Target, the Toprim domain of a 65 kDa protein from Zymomonas mobilis: YDLYIAESAIDAISVVGFLSPEKIKAGVKLLSTSGVRTSLTKTLRKIVEKASSVHIAYDWDAVGQRAASLLVGAIKAAFPTKKVENWLPP

Starting antibody Fv: VH: QVQLVQSGAEVKKPGASVKVSCKASGYDFEEFEMHWVRQAPGQGLEWMGYITPDYGITKYNEKFKGKATMTSDTSASTAYMELSSLRSDDTAVYYCARIGRRTLAMEYWGQGTTVTVSS VL: DIVMTQSPSTLSASVGDRVTITCKASQSIKTLLAWYQQKPGKAPKLLISDASNLQSGVPSRFSGSGSGTEFTLTISSLQPDDFATYFCQQAMTDTPTFGQGTKLEIK

A model of the two together, with the target as the first chain:
Amino acid sequence: YDLYIAESAIDAISVVGFLSPEKIKAGVKLLSTSGVRTSLTKTLRKIVEKASSVHIAYDWDAVGQRAASLLVGAIKAAFPTKKVENWLPP
Amino acid sequence: QVQLVQSGAEVKKPGASVKVSCKASGYDFEEFEMHWVRQAPGQGLEWMGYITPDYGITKYNEKFKGKATMTSDTSASTAYMELSSLRSDDTAVYYCARIGRRTLAMEYWGQGTTVTVSS
Amino acid sequence: DIVMTQSPSTLSASVGDRVTITCKASQSIKTLLAWYQQKPGKAPKLLISDASNLQSGVPSRFSGSGSGTEFTLTISSLQPDDFATYFCQQAMTDTPTFGQGTKLEIK
């Protein structure tokens, strides 16, 4: 599945509005971290491990973008071949 | 309520080691890394490093590599920091600290553990 | 590492004074700066995050400002409870660093 990680459930639901029906049908998983994460915890690591791609959809402010950068780095360190990005809505 | 409760004060001789504990409650211990900060008498705050509880991944301030060893016991919700080959200049208060969910700053602090190294 | 430099090192002031403490970063940290208060024998207390965000339970006489490399902590009307040491800390990197501290003393 393609994983989208947001700060809140409302933000995660908002991501669906930017995805094509074809992409949604292909498999999308939405996750809220209830704030930001800067490292892989046991639960988050398991979800990321199973994803074919990971999209960090944190807020576009200094805190959200710094947390996204740190989390992208942590995911690449743990899963060097994983497709991971700081996701920008189209 | 997030709480970090540290082990009590220690008095050690040069060359000994000490292990400081930090017991966490009020949150999922495996969700956040645990930071350690030292403060020598009359001095400022100095970041020592962190540990991720679930994988034992550490990052150390280069100053403390070889001096400090950080571990955790997730079943006890407890982080540990061991200081080896103690010297008199290791005398300090040692704090554990956790970042906030949106602050990216040390929002929660243990009460501190005083380690005194004297002959 | 990002070096954080506070000024002044010591500040003497009276109750009711407006005081300002400055923190300078060796490179841009955007707004990713925190301020802490520490009283003798106590752990530091987070006052302000992200340069200007006042933490819950912190009196409104405390304020923070700045971005990039220069930041200020202001106490608009000094109270007896405010005599303490203040530290800034950058949150830009995963190797956080603190300023050397500013001791605020009663005049």
């Amino acid at each position: 599945y393609d994983l989208y990680i947001a700060e809140s459930a409302i933000d995660a639901i908002s991501v669906v509005g930017f995805l094509s029906p074809e992409k949604i049908k292909a498999g999308v998983k939405l996750l809220s971290t209830s704030g930001v994460r800067t490292s892989l915890t046991k639960t988050l690591r398991k979800i990321v491990e199973k994803a074919s791609s990971v999209h960090i959809a944190y807020d576009w402010d200094a805190v959200g973008q710094r947390a996204a950068s740190l989390l992208v780095g942590a995911i690449k360190a743990a899963f060097p071949t994983k497709k991971v990005e700081n996701w920008l809505p189209p | 309520q997030v709480q970090l409760v540290q082990s009590g004060a220690e008095v050690k001789k040069p060359g000994a080691s000490v292990k400081v504990s930090c017991k966490a409650s009020g949150y999922d211990f495996e969700e956040f890394e645990m930071h350690w900060v030292r403060q020598a008498p009359g001095q400022g705050l100095e970041w020592m490093g962190y540990i991720t509880p679930d994988y034992g991944i550490t990052k150390y301030n280069e100053k403390f590599k070889g001096k400090a060893t950080m571990t955790s016991d997730t079943s006890a919700s407890t982080a540990y920091m061991e200081l080896s080959s103690l010297r008199s200049d290791d005398t300090a208060v040692y704090y554990c600290a956790r970042i906030g969910r949106r602050t990216l700053a040390m929002e929660y602090w243990g009460q501190g553990t005083t380690v005194t190294v004297s002959s | 590492d990002i070096v954080m430099t506070q000024s002044p090192s010591t500040l003497s002031a009276s109750v009711g004074d407006r005081v300002t403490i400055t923190c300078k970063a060796s490179q841009s940290i955007k707004t990713l700066l925190a301020w802490y208060q520490q009283k003798p024998g106590k752990a530091p207390k987070l006052l302000i995050s992200d340069a200007s965000n006042l933490q819950s339970g912190v009196p409104s006489r405390f304020s923070g400002s700045g971005s990039g490399t220069e930041f200020t902590l202001t106490i608009s009307s000094l109270q007896p409870d405010d005599f303490a040491t203040y530290f800034c800390q950058q949150a830009m990197t995963d190797t956080p660093t603190f300023g050397q501290g500013t001791k605020l003393e009663i005049k």

The site combined a basic stretch of the target, from S34 to R45, with an acidic cluster (E7, D59, D61) and a neighbouring helix carrying A62, V63 and R66. Target residues have no prefix here, while H: and L: mark the binder's heavy and light chains, each numbered sequentially rather than by an antibody scheme. At the start, CDR-H1 and CDR-H2 faced the basic stretch, the light chain met the helix, and CDR-H3 reached both of these and the acidic cluster. All structures and shifts in binding were computed, and none was checked by experiment. Each round edited the best design so far, called the baseline.

Round 1 tried H:T52V, and predicted binding was essentially unchanged. In CDR-H2, the threonine had only grazed S39. Valine, with a methyl in place of the hydroxyl, also brushed L40 and T41 but settled against neither, while H:R101 lost a hydrogen bond to the T33 backbone. The edit was not kept.

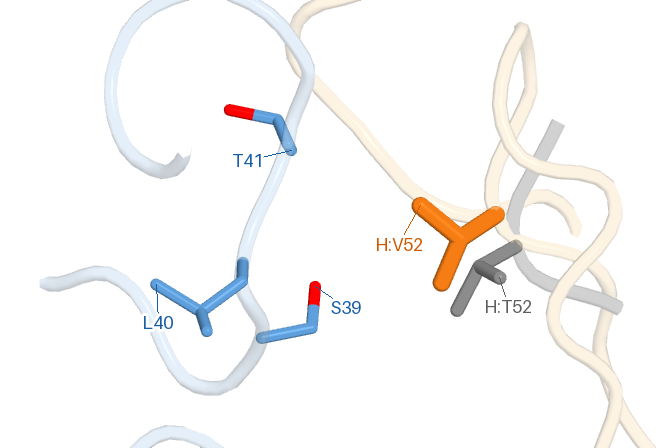
H:T52V beside S39, L40 and T41, with the old side chain in gray, the new one in orange and target residues in blue. In every panel, a dashed line is a polar contact in that particular model; the text follows the consensus of the predictions, so the two can differ.

Round 2 introduced L:T95P, which came out ahead in the prediction and became the baseline. Neither residue made steady target contact from this CDR-L3 position, but the neighbours gained some: the L:A91 backbone hydrogen-bonded to R66, and L:D94 formed a salt bridge with it. Elsewhere, H:E31 stopped packing against R37. Proline restricts the backbone, so it may have held the loop in a shape suited to R66.

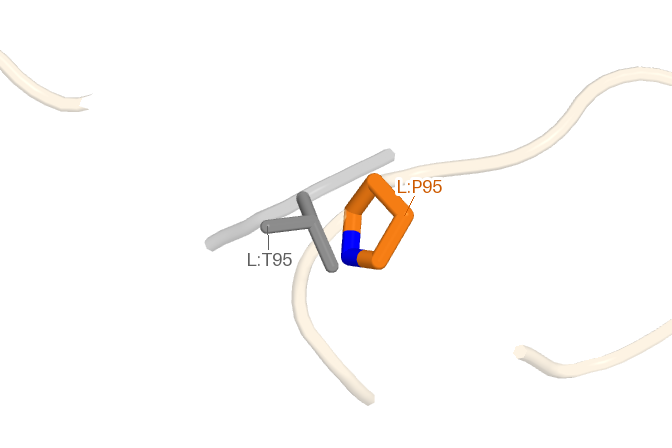
L:T95P, with no target residue near enough to be drawn.

In round 3, L:T93S left the prediction level. Threonine and serine both sat at the fringe of R66, so the methyl removed from this CDR-L3 residue apparently contributed little. The hydrogen bond from H:D54 to the K42 backbone disappeared without evident cost. The baseline stood.

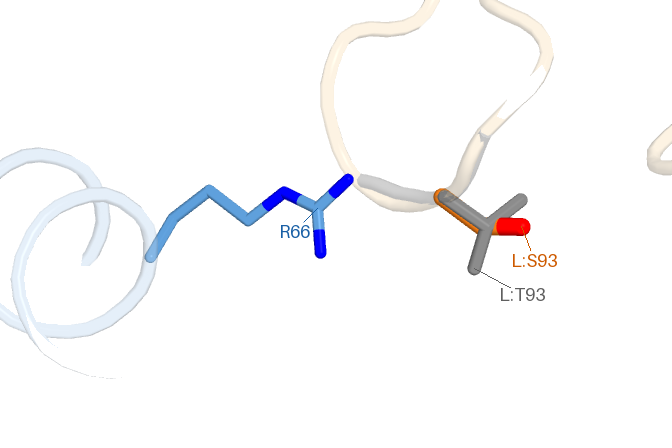
L:T93S next to R66.

Round 4 paired H:Y55E with L:D50H, and predicted binding was weaker. In CDR-H2, glutamate lay against R45 as the tyrosine had and added a salt bridge. In CDR-L2, histidine preserved the aspartate's contact with V63. H:D54 again lost its bond to the K42 backbone, a loss tolerated in round 3. The contacts did not explain the decline, and neither edit could be blamed separately. Both were dropped.

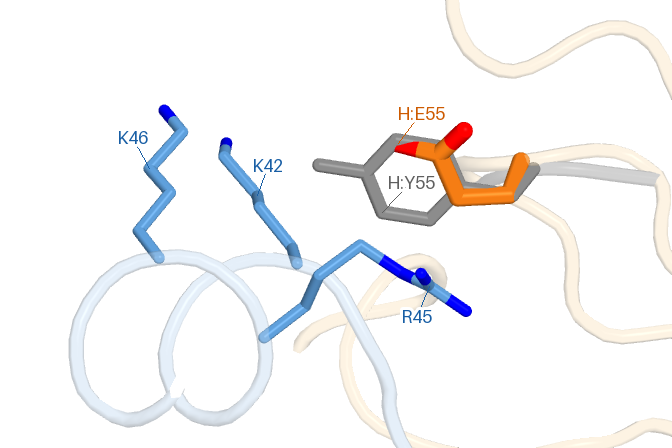
H:Y55E with K42, R45 and K46.

Round 5 made H:L104V, which was expected to hurt binding. This CDR-H3 leucine had rested against V63 and R66 on the helix, whereas valine only skimmed V63. The side chain was still hydrophobic but a carbon shorter, and it probably lacked the reach to cover that surface. Leucine stayed.

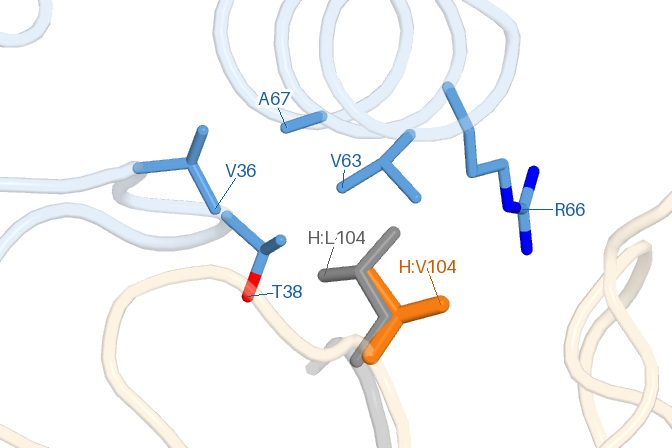
H:L104V among V36, T38, V63, R66 and A67.

Round 6 tested L:L32I, with no appreciable change in predicted binding. The CDR-L1 leucine had covered A62, V63 and R66, and its isomer kept A62 and R66 while giving up V63. Other binder residues also lay against V63, which may have made that loss affordable. The edit was set aside.

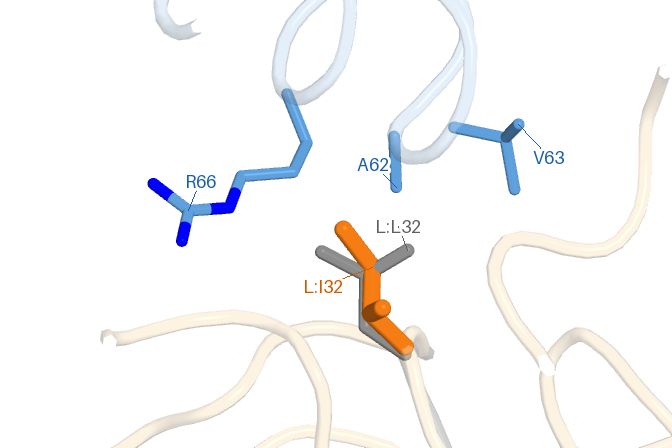
L:L32I facing A62, V63 and R66.

In round 7, H:R102Y came out behind in the prediction. From CDR-H3, arginine had packed against E7 and V63 and formed salt bridges with E7 and D61. Tyrosine lay against S34 and G35 instead. A neutral ring offered the acidic cluster no countercharge, the likely reason that its new packing fell short. Arginine was retained.

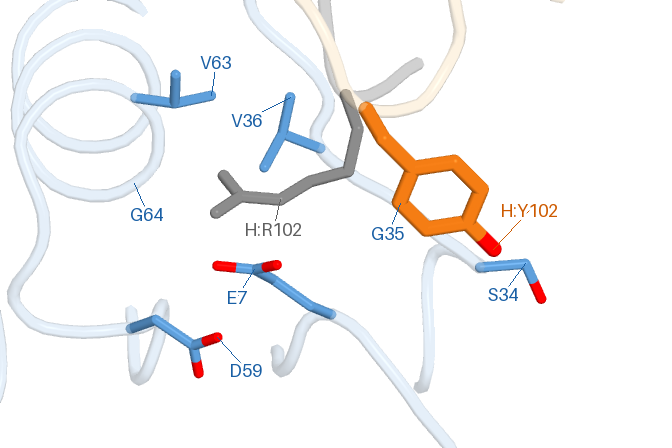
H:R102Y with surrounding residues including E7, S34, G35, D59 and V63.

Round 8 returned to H:T52V, now on the baseline containing L:T95P, and predicted binding was stronger. Where threonine had merely brushed S39, valine this time packed against T41, whose methyl group offers a partner for a small nonpolar side chain. H:E31 gained packing with T43, and H:D54 lost its bond to the K42 backbone. The contrast with round 1 suggested that the edit's value depended on its background, although the contacts did not show how the light-chain proline could exert that influence. H:T52V joined the baseline.

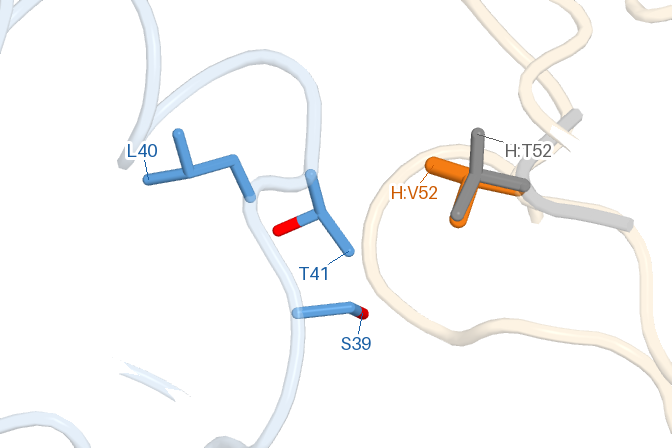
H:T52V alongside S39, L40 and T41.

Round 9 combined H:F32Y and H:R101D, and together they were expected to help. In CDR-H1, tyrosine kept the phenylalanine's packing against R37 and added a hydrogen bond to it. In CDR-H3, H:R101 had placed a positive charge near that same arginine, and aspartate turned the encounter into a salt bridge. It gave up packing with S34 but preserved the main-chain hydrogen bond with V36. The H:E31 backbone also gained a bond to T41. Both edits plausibly suited R37, but their contributions were not separated, and they were carried forward together.

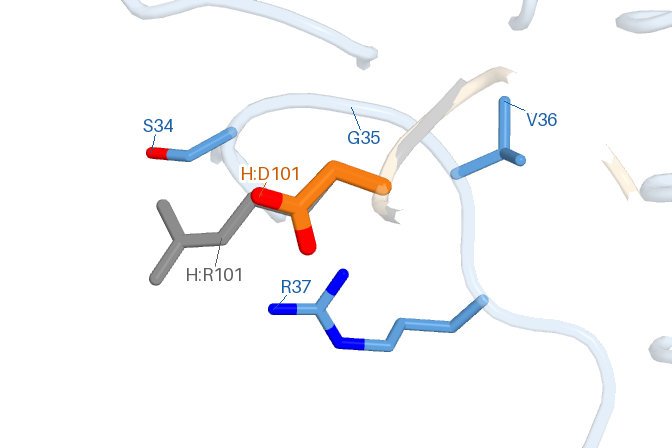
H:R101D beside S34, G35, V36 and R37.

Round 10 repeated L:T93S on the updated baseline, and the prediction again held steady. Serine, like threonine, made only glancing contact with R66. The intervening heavy-chain edits had apparently given this position no new role, and threonine remained.

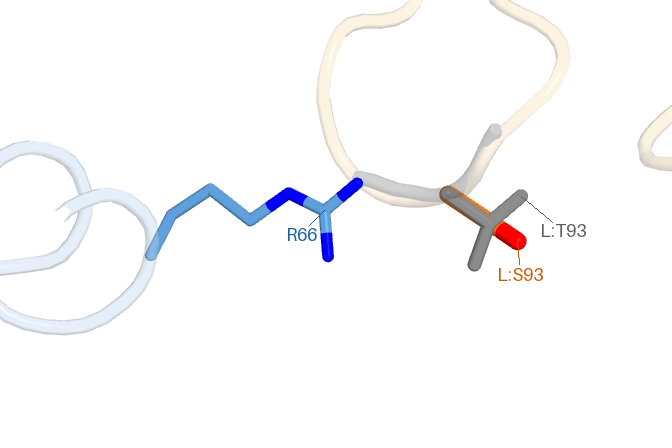
L:T93S near R66.

With H:E33H in round 11, predicted binding was much weaker. The CDR-H1 glutamate had hydrogen-bonded to T38 and S39, while histidine retained only the packing against S39. The losses extended along the loop: H:E30 lost its packing and main-chain hydrogen bond with K42, and the H:E31 backbone let go of T41. A carboxylate accepts hydrogen bonds well, and this one seemed to anchor CDR-H1 in a way the imidazole ring could not. The edit was discarded.

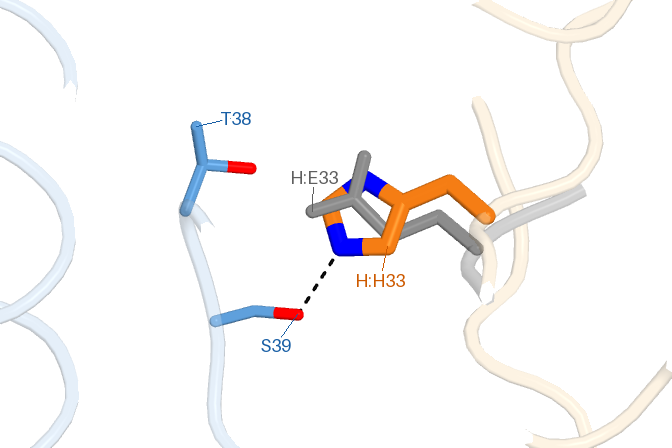
H:E33H opposite T38 and S39.

Round 12 tried L:T93D, which came out about even in the prediction. An acid near R66 might have formed a salt bridge, but aspartate stayed as marginal to it as threonine had been. Having an opposite charge nearby was evidently not enough, and the baseline was unchanged.

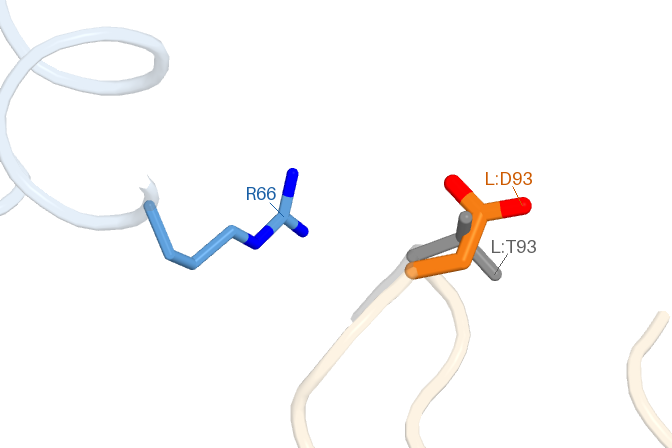
L:T93D next to R66.

Round 13 made H:V52Y and H:R102K together, and the pair fell far behind in the prediction. In the baseline, valine had packed against T41, and arginine had formed salt bridges with E7, D59 and D61. The variant could not be placed reliably on the target, so its contacts were unknown. Tyrosine may have been too bulky, or lysine, despite keeping the charge, may have failed to span the acids as a broad guanidinium group can. The round did not distinguish these possibilities, and neither edit was kept.

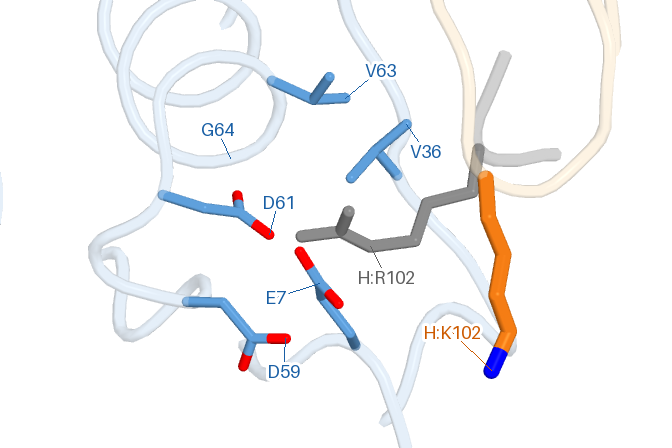
H:R102K with nearby residues including E7, D59, D61 and V63.

In round 14, L:T93Y was expected neither to help nor to hurt. Even a large aromatic ring only brushed R66, as threonine had. Along with serine and aspartate, it suggested a side chain lying largely outside the interface. Threonine was left in place.

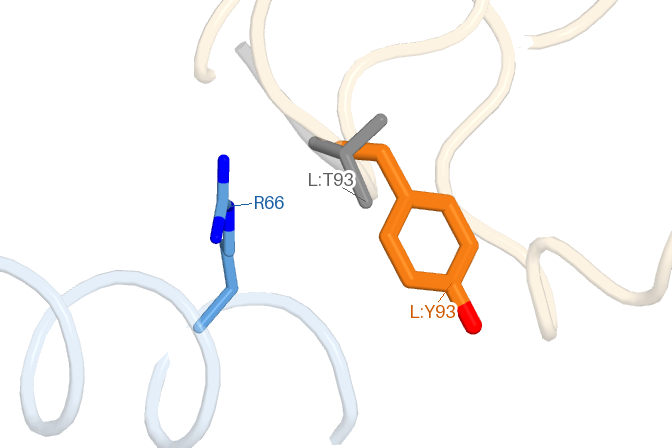
L:T93Y beside R66.

Round 15 introduced H:L104Y, and predicted binding became far weaker. Tyrosine maintained leucine's contact with R66 but lost the packing against V63. The shorter valine had also loosened its hold on V63, so the position appeared to need leucine's particular size and shape, which a longer, rigid ring did not supply. The baseline kept leucine.

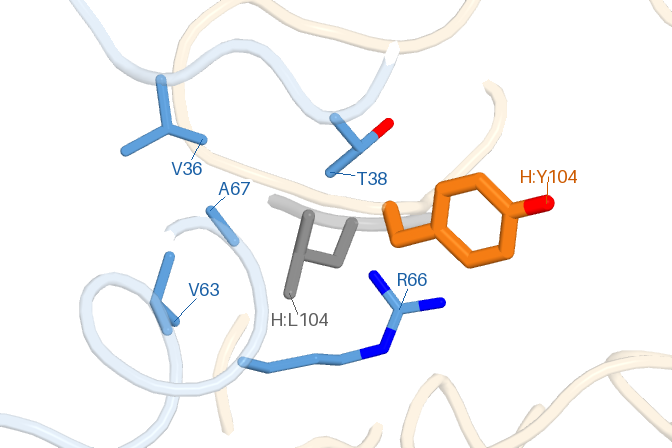
H:L104Y among V36, T38, V63, R66 and A67.

Round 16 coupled H:E33R with H:R102G, a combination expected to hurt badly. No trustworthy bound arrangement emerged, leaving only the old contacts to interpret. One edit reversed the charge of the glutamate bonded to T38 and S39, and the other removed the side chain paired with the acidic cluster. Rounds 7 and 11 made either a plausible cause, but their shares could not be assigned. Both were rejected.

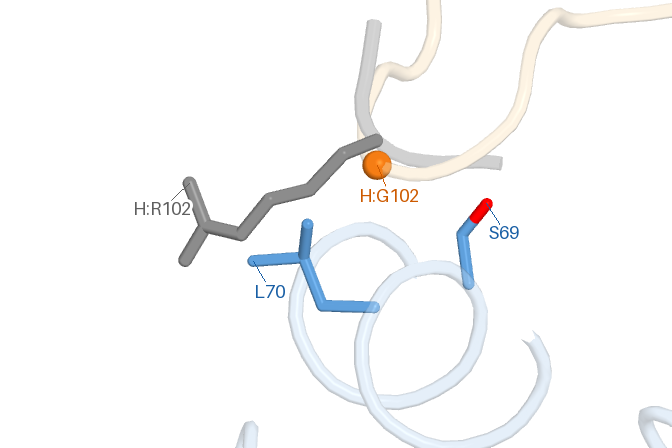
H:R102G near S69 and L70, with the old binder laid onto the new pose.

The best design overall was the baseline from round 9, carrying H:F32Y, H:T52V, H:R101D and L:T95P. Its predicted binding was much stronger than that of the starting Fv, and its interface was modelled with confidence.

Final Fv: VH: QVQLVQSGAEVKKPGASVKVSCKASGYDFEEYEMHWVRQAPGQGLEWMGYIVPDYGITKYNEKFKGKATMTSDTSASTAYMELSSLRSDDTAVYYCARIGDRTLAMEYWGQGTTVTVSS VL: DIVMTQSPSTLSASVGDRVTITCKASQSIKTLLAWYQQKPGKAPKLLISDASNLQSGVPSRFSGSGSGTEFTLTISSLQPDDFATYFCQQAMTDPPTFGQGTKLEIK

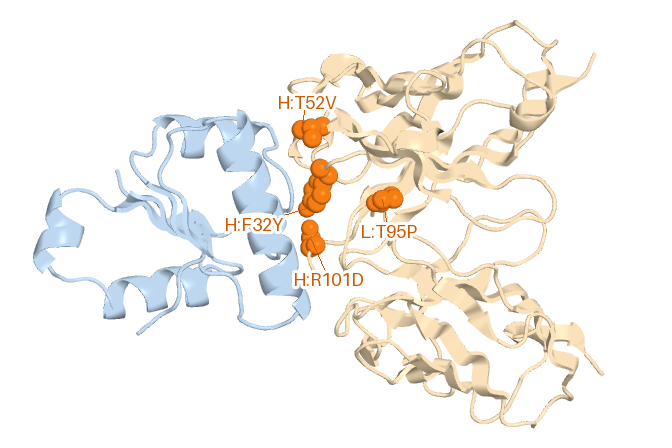
The whole final complex, with the target in pale blue, the binder in pale orange and the side chains that differ from the start as orange spheres.

Along the basic stretch, the predictions favored acidic and hydrogen-bonding partners: glutamate at H:33 for T38 and S39, and the jointly tested H:Y32 and H:D101 for R37. A compact valine at H:52 suited T41 once L:P95 was present. At the acidic cluster they favored arginine at H:102. On the helix they favored leucine at H:104 against V63 and R66, along with proline at L:95, which probably helped its CDR-L3 neighbours engage R66.

L:93 was indifferent to every replacement tried, and L:32 accepted either leucine or isoleucine. The predictions argued against histidine at H:33, tyrosine at H:102, and either valine or tyrosine at H:104. They also disfavored H:Y55E with L:D50H, despite its added salt bridge, and both paired edits that removed H:R102. Above all, they favored preserving H:E33, H:R102 and H:L104 while giving R37 and R66 well-placed acids and hydrogen-bond partners.